Changes to a nanobody modelled against a DUF2384 domain-containing protein

The target was a DUF2384 domain-containing protein from Alcaligenaceae.

Target sequence: MTESQRVSSIKAGLQTIWADAIKNAFEVSSPNMLVLMNLSSSTLERRRKSAQPLDLVASERLDRIASVALMAEGVFEDQEAAARWMSSSNVALGGDAPVMLCETELGARQVRRVLNALEWGGVV

Starting nanobody, numbered sequentially along the chain: QVQLQESGGGLVQAGGSLRLSCAASGNTFGYLAMGWYRQAPGKEREFVAAITWDGITQYADSVKGRFTISRDNAKNTVYLQMNSLKPEDTAVYYCASGLPRYWGQGTQVTVSS

Backbone model:
Amino acid sequence: MTESQRVSSIKAGLQTIWADAIKNAFEVSSPNMLVLMNLSSSTLERRRKSAQPLDLVASERLDRIASVALMAEGVFEDQEAAARWMSSSNVALGGDAPVMLCETELGARQVRRVLNALEWGGVV
Amino acid sequence: QVQLQESGGGLVQAGGSLRLSCAASGNTFGYLAMGWYRQAPGKEREFVAAITWDGITQYADSVKGRFTISRDNAKNTVYLQMNSLKPEDTAVYYCASGLPRYWGQGTQVTVSS
Repeated sequence: MTESQRVSSIKAGLQTIWADAIKNAFEVSSPNMLVLMNLSSSTLERRRKSAQPLDLVASERLDRIASVALMAEGVFEDQEAAARWMSSSNVALGGDAPVMLCETELGARQVRRVLNALEWGGVV
Repeated sequence: QVQLQESGGGLVQAGGSLRLSCAASGNTFGYLAMGWYRQAPGKEREFVAAITWDGITQYADSVKGRFTISRDNAKNTVYLQMNSLKPEDTAVYYCASGLPRYWGQGTQVTVSS
């Protein structure tokens, strides 16, 4: 998928199941998942029930989390290990979990820098 | 690089059934979700169904009660059981994964009246 196609997909809106996938994969609490998506619980439940796609803000944030998670999977070469790393408190990130830092672009850049450092100086 | 390969499409009479399969190979993030979209001639690609690695499902309203999505995580494969098919279900069906970032080449489903 090209970057242009990704942008179009984000603008059209992602289905709520993608939020469910991320929440479960990274063990994000319901309150924290609402923070990541910038949504109220009532808005999320309404969109889920009516099969409405998420808005642009939520869709972009989910895409950003997925992008960072795919990078982590590449670094660890293990989907389960990458998921655990994304969801665990990290000293190199000031004690925050990588998934929660992806709320902002600046936070995601910090996560990507740590992943790059692990790849170059990694175990094994 | 993720590769998705669909199979199971074909021609079927209205009211009939088909089962689509999609096998994923390569480096996939299997914790997100896999699913199906479809595109009829002259229309935009539309969501059909998706399933998470742990079994949460979502369906488009137009297919609820007729289609069932399932997943075999050991084989990295998803299935779409399509029952009570209608002519308006005629489309190319695409497998999708990775939010969705990866797409198969599609399999044709044609439902004759």

All structures and outcomes described here came from computational predictions of the interface, and none was measured.

(1) In the model, A33L/I56S rendered the binder less sticky toward the target than the starting design, which remained the reference. In CDR1, A33 had rested on target W18, and the larger leucine also reached target I17 and A21. In CDR2, serine gave up the packing of I56 against target D20. Crowding at position 33 or lost nonpolar surface at position 56 could each have been responsible.

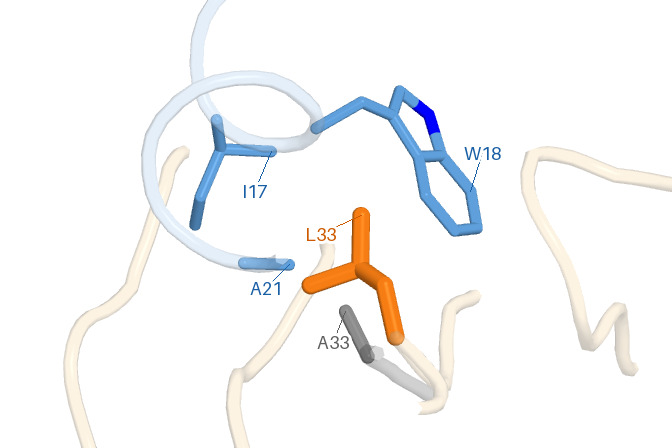
A33L, with the old side chain in gray, the new one in orange and target I17, W18 and A21 in blue. Each close-up shows one of several predicted models, with close polar atoms joined by dashes; only those that persist from model to model count as bonds in the text.

(2) The next mutant, Y31D/L99R, was predicted to worsen binding greatly. In the reference, Y31 of CDR1 lay against target A25 and Q79, while L99 of CDR3 sat among target L14, W18, L62, D63 and A66. The mutant could not be placed reliably on the target. A charge in the largely hydrophobic site of L99 was a plausible cause, although removing the tyrosine ring may also have mattered.

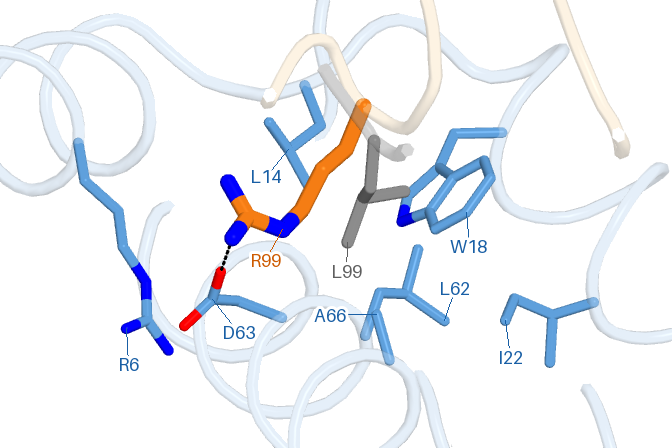
L99R among target L14, W18, I22, L62, D63 and A66.

(3) The F29L/I51W mutant was computed to be about as good a binder as the reference and was not carried forward. F29 in CDR1 had contacted target F26, A69, L70 and E73; leucine kept A69 and L70 and added A66, suggesting that a smaller hydrophobic group could serve here. Position 51 in CDR2 only grazed target I17 with either side chain.

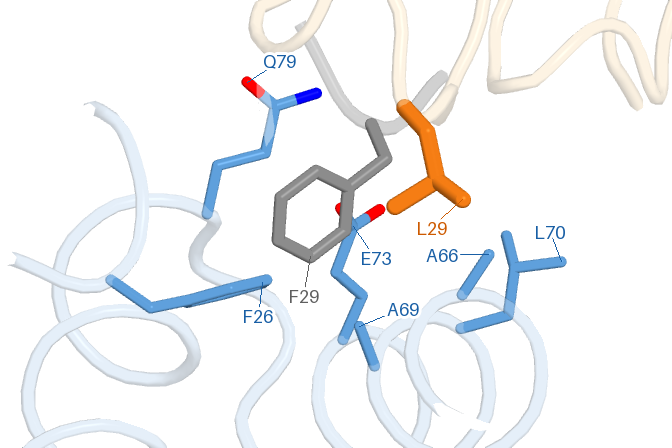
F29L beside target F26, A66, A69, L70 and E73.

(4) Swapping in T52Y/S97F left a much weaker predicted binder, with no dependable model of the complex. T52 in CDR2 had fitted against target I17 and A21, whereas S97 in CDR3 had scarcely reached target W18. An aromatic ring may have been too large for the space held by threonine, but the two changes could not be separated.

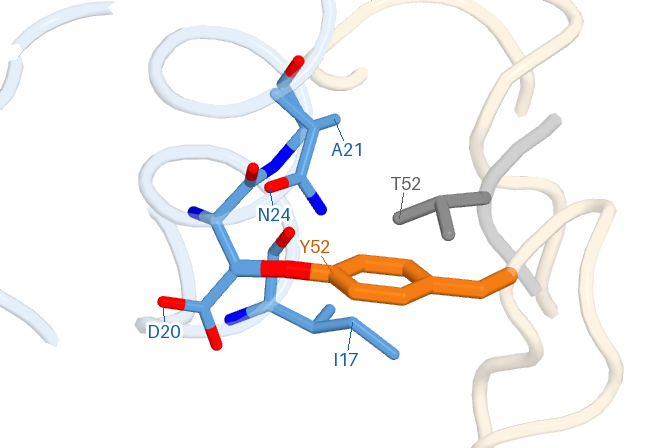
T52Y with target I17, D20, A21 and N24.

(5) With T28R/G98A applied, predicted binding was roughly maintained, and the reference stood. T28 in CDR1 had been at the fringe of target E73 and Q79, and arginine packed against E73 without forming a salt bridge, despite their opposite charges. Alanine at position 98 of CDR3, like glycine, only brushed target W18.

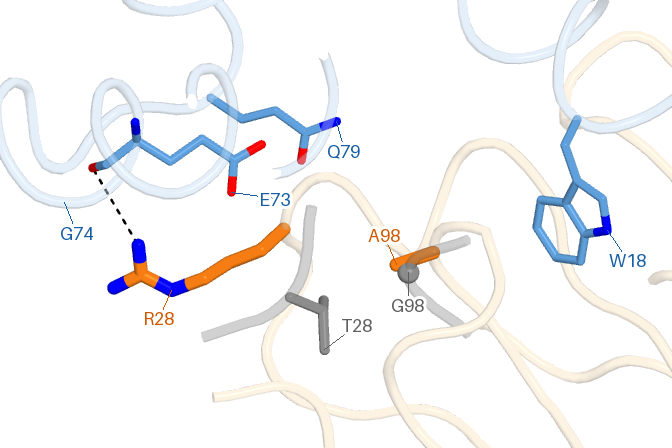
T28R/G98A near target W18, E73 and Q79.

(6) In the model, G98Y/R101H made the binder neither appreciably more nor less sticky, and these CDR3 changes were not kept. R101 had formed a salt bridge with target D63 while lying near the like charge of target R6. Histidine replaced the bridge with a hydrogen bond and retained another to the D63 backbone. Y98 gained packing against target A66 and L70 and a hydrogen bond to the L70 backbone, while binder F29 lost L70. Gains and losses may have cancelled.

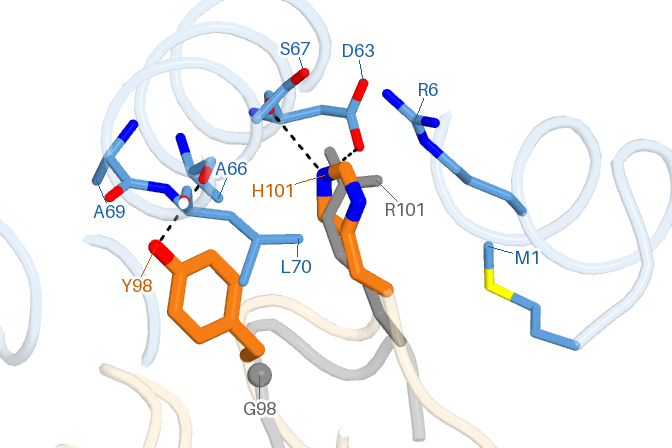
G98Y/R101H with target R6, D63, A66, S67 and L70.

(7) The pair T28N/P100G was predicted to improve binding and became the new reference. Asparagine settled against target L70, while nearby binder N27 gained a hydrogen bond to target Q79 and binder F29 extended to target Q79 and A82. In CDR3, glycine gave up the contact of proline with target W18 and lay loosely beside target Q5, R6 and S9. A more flexible CDR3 may have allowed CDR1 to seat better, but neither change was tested alone.

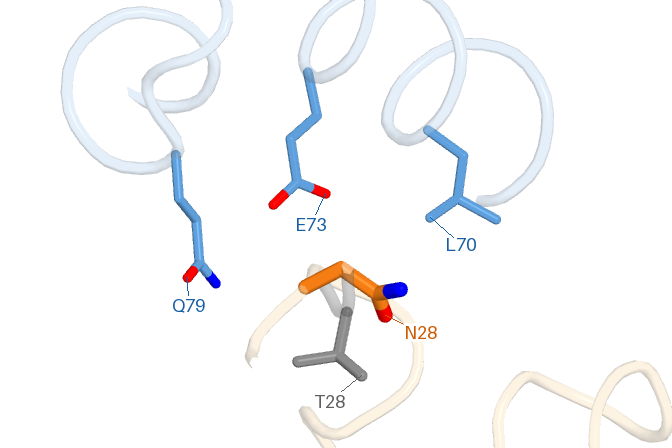
T28N beside target L70, E73 and Q79.

(8) The N28T/R101S mutant was computed to be a far worse binder than the reference. Serine touched only target R6, losing the salt bridge and backbone hydrogen bond that R101 had made with target D63, along with packing against target M1 and L70. T28 formed hydrogen bonds to target E73, but binder N27 lost its bond to target Q79. A short, neutral side chain at position 101 probably accounted for much of the decline.

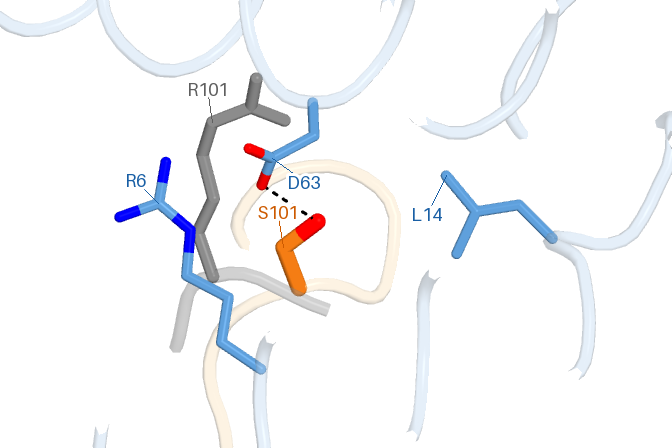
R101S with target R6, L14 and D63, the old binder laid onto the new pose.

(9) Swapping in N28G/G98S left predicted binding about equal, so the reference was retained. Glycine lost the contact of N28 with target L70, and the hydrogen bond from binder N27 to target Q79 disappeared. S98 remained marginal to target W18. Neither lost contact therefore appeared essential, which hinted that G100 had contributed more than N28 to the gain in mutant 7.

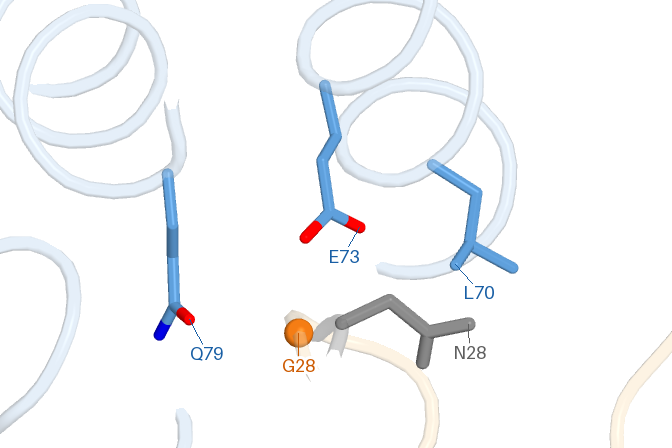
N28G near target L70, E73 and Q79.

(10) With L32A/S97R applied, predicted binding was sharply reduced, and no trustworthy arrangement of the complex emerged. L32 in CDR1 had leaned on target A25, and S97 had been just within reach of target W18. Trimming the leucine may have undermined the loop, or a long charged side chain may have been hard to accommodate at position 97; there were no new contacts to decide between them.

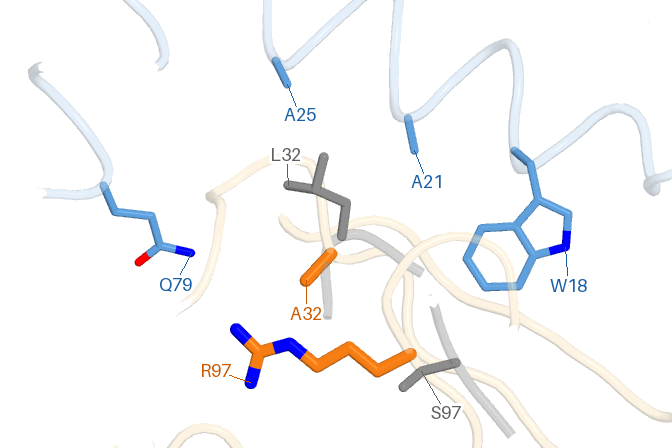
L32A/S97R with target W18, A21, A25 and Q79.

(11) In the model, G30A/G100F rendered the binder far less sticky. G30 in CDR1 had skimmed target W18 and L70, and alanine made no consistent contact. F100 reached target M1, S9, L14 and W18, much more than glycine had, but binder L99 lost its packing against target D63. The added surface brought no net benefit, possibly because one or both loops depended on the backbone freedom of glycine.

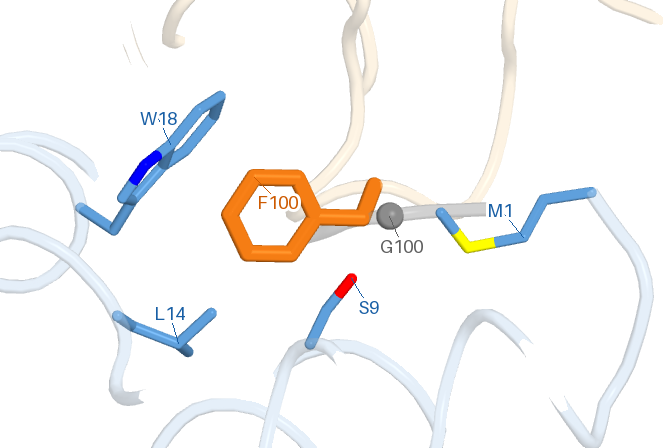
G100F among target M1, S9, L14 and W18.

(12) The combination N28T/F29Y was predicted to worsen binding. In the reference, F29 was enclosed by target F26, A69, L70, E73, Q79, A82 and A83, whereas tyrosine made only glancing contact with Q79. T28 also lacked the contact of N28 with target L70, but that loss had been tolerated in mutant 9. The likelier explanation was that the mostly nonpolar pocket could not accommodate the added hydroxyl.

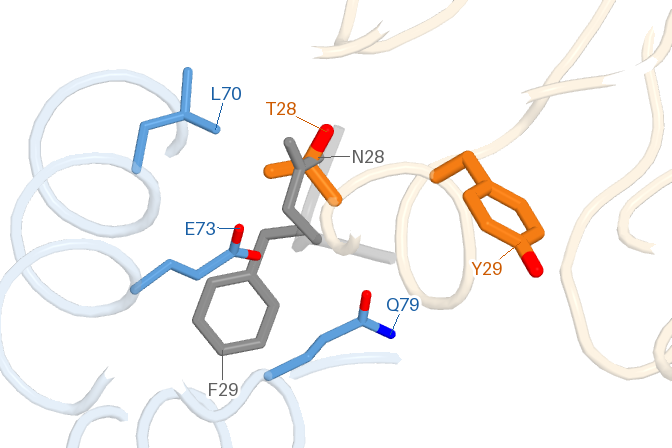
N28T/F29Y with target L70, E73 and Q79, the old binder laid onto the new pose.

(13) The R101K/Y102R mutant was computed to bind far less well than the reference. Lysine preserved the salt bridge to target D63 but lacked the hydrogen bond to its backbone. Next to it in CDR3, R102 lost the contact of tyrosine with target M1. The binder shifted, and its F29 parted from target Q79 and A82. Positive charge at position 101 was apparently not enough to hold the arrangement, although R102 could equally have disturbed it.

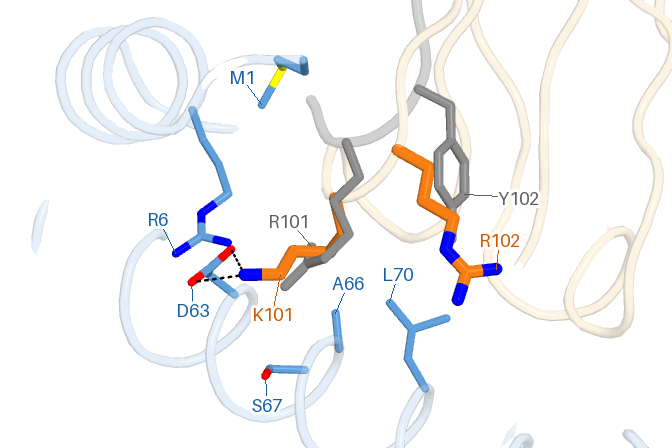
R101K/Y102R beside target M1, R6, D63 and L70.

(14) Swapping in D54R/L99V gave a much weaker predicted binder. Arginine in CDR2 still hydrogen-bonded to target N24, as aspartate had. Valine stayed against target L14, W18, L62 and A66 but no longer reached D63, and CDR1 lost contacts with target L70, E73 and Q79. The shorter, beta-branched side chain may have filled the leucine site poorly, though the charge reversal at position 54 could not be excluded.

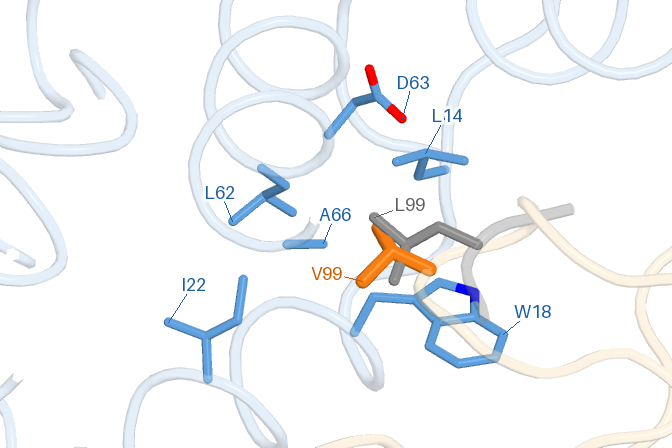
L99V among target L14, W18, L62, D63 and A66.

(15) With A33G/S97Y applied, predicted binding was enhanced, and this mutant became the reference, retaining T28N/P100G. Where serine had hardly met the target, Y97 packed against target L70 and E73 and hydrogen-bonded to E73 and Q79, a mixed surface suited to a ring with a polar tip. Glycine withdrew from close contact with target W18. The binder shifted, bringing its Y31 onto target A25 and A83 and its L32 onto L70, while its F29 left target F26. Removing the methyl group at position 33 may have made room for this movement.

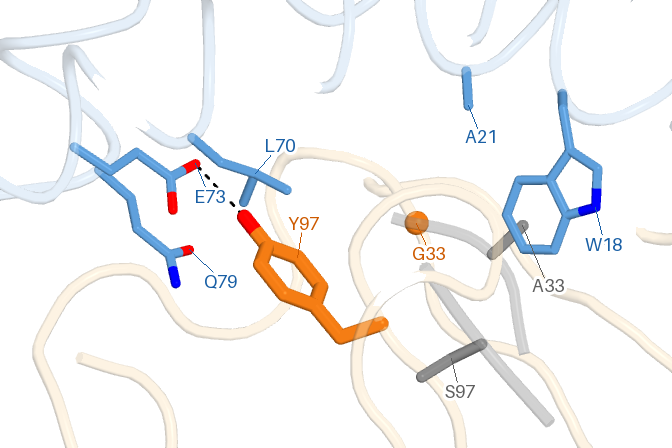
A33G/S97Y with target W18, A21, L70, E73 and Q79.

(16) In the model, G33A/G100A made the binder less sticky than the new reference. A33 regained packing against target W18, but binder L32 lost target F26. The backbone of G100 had hydrogen-bonded to target R6, and alanine exchanged that bond for faint contacts with target M1, S9, L14 and W18. Because Y97 was still present, at least one glycine appeared to matter in its own right.

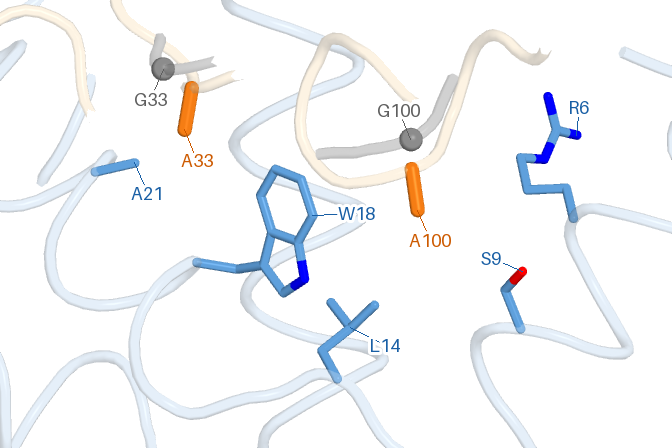
G33A/G100A near target R6, S9, L14, W18 and A21.

(17) The pair G33I/G35E was predicted to worsen binding greatly. Both CDR1 glycines had lain at the edge of target W18. Isoleucine now pressed against target I17, W18 and A21, and glutamate hydrogen-bonded to W18, but binder Y31 lost target A83 and binder L32 lost target F26 and L70. Bulk over W18 may have levered CDR1 away, and partly burying a carboxylate may have added a penalty.

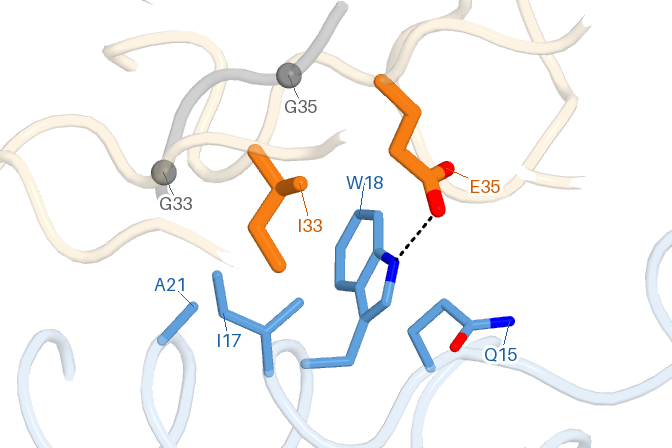
G33I/G35E beside target Q15, I17, W18 and A21.

The best design overall was mutant 15, which carried T28N/A33G/S97Y/P100G. It was predicted to bind far better than the starting nanobody, and its interface was modelled with confidence.

Final sequence: QVQLQESGGGLVQAGGSLRLSCAASGNNFGYLGMGWYRQAPGKEREFVAAITWDGITQYADSVKGRFTISRDNAKNTVYLQMNSLKPEDTAVYYCAYGLGRYWGQGTQVTVSS

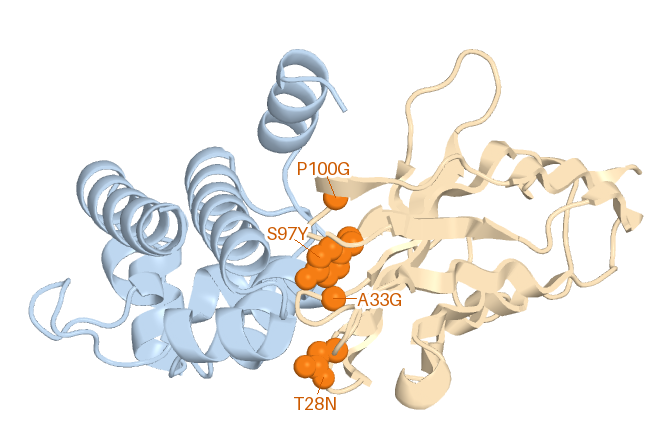
The final complex, with the target in pale blue, the binder in pale orange and side chains that differ from the start as orange spheres.

Because changes came in pairs, preferences at single positions remained inferences. In CDR3, the predictions favored tyrosine at 97 against target L70, E73 and Q79, leucine at 99 in the hydrophobic site formed by target W18, I22, L62 and A66, and glycine at 100 beside target R6. They also favored arginine at 101, paired with target D63, although histidine was tolerated alongside G98Y. In CDR1, they favored glycine at 33 over target W18, with large side chains at Y31 and L32 covering target A25, F26, L70, Q79 and A83. Binder Y37, F47, A50, T52, D54 and Q58 supplied packing and hydrogen bonds along the target stretch from Q15 to N24.

Binder positions 28 and 98 accepted several side chains, and F29 was no longer among the principal contacts in the final complex. The predictions disfavored mutants that added bulk at 33, 35 or 52, replaced glycine at 100, shortened or charged L99, or put serine or lysine at 101. Overall, they favored leaving room around target W18, keeping the leucine and arginine anchors, and reaching target E73 and Q79 with an aromatic side chain able to form hydrogen bonds.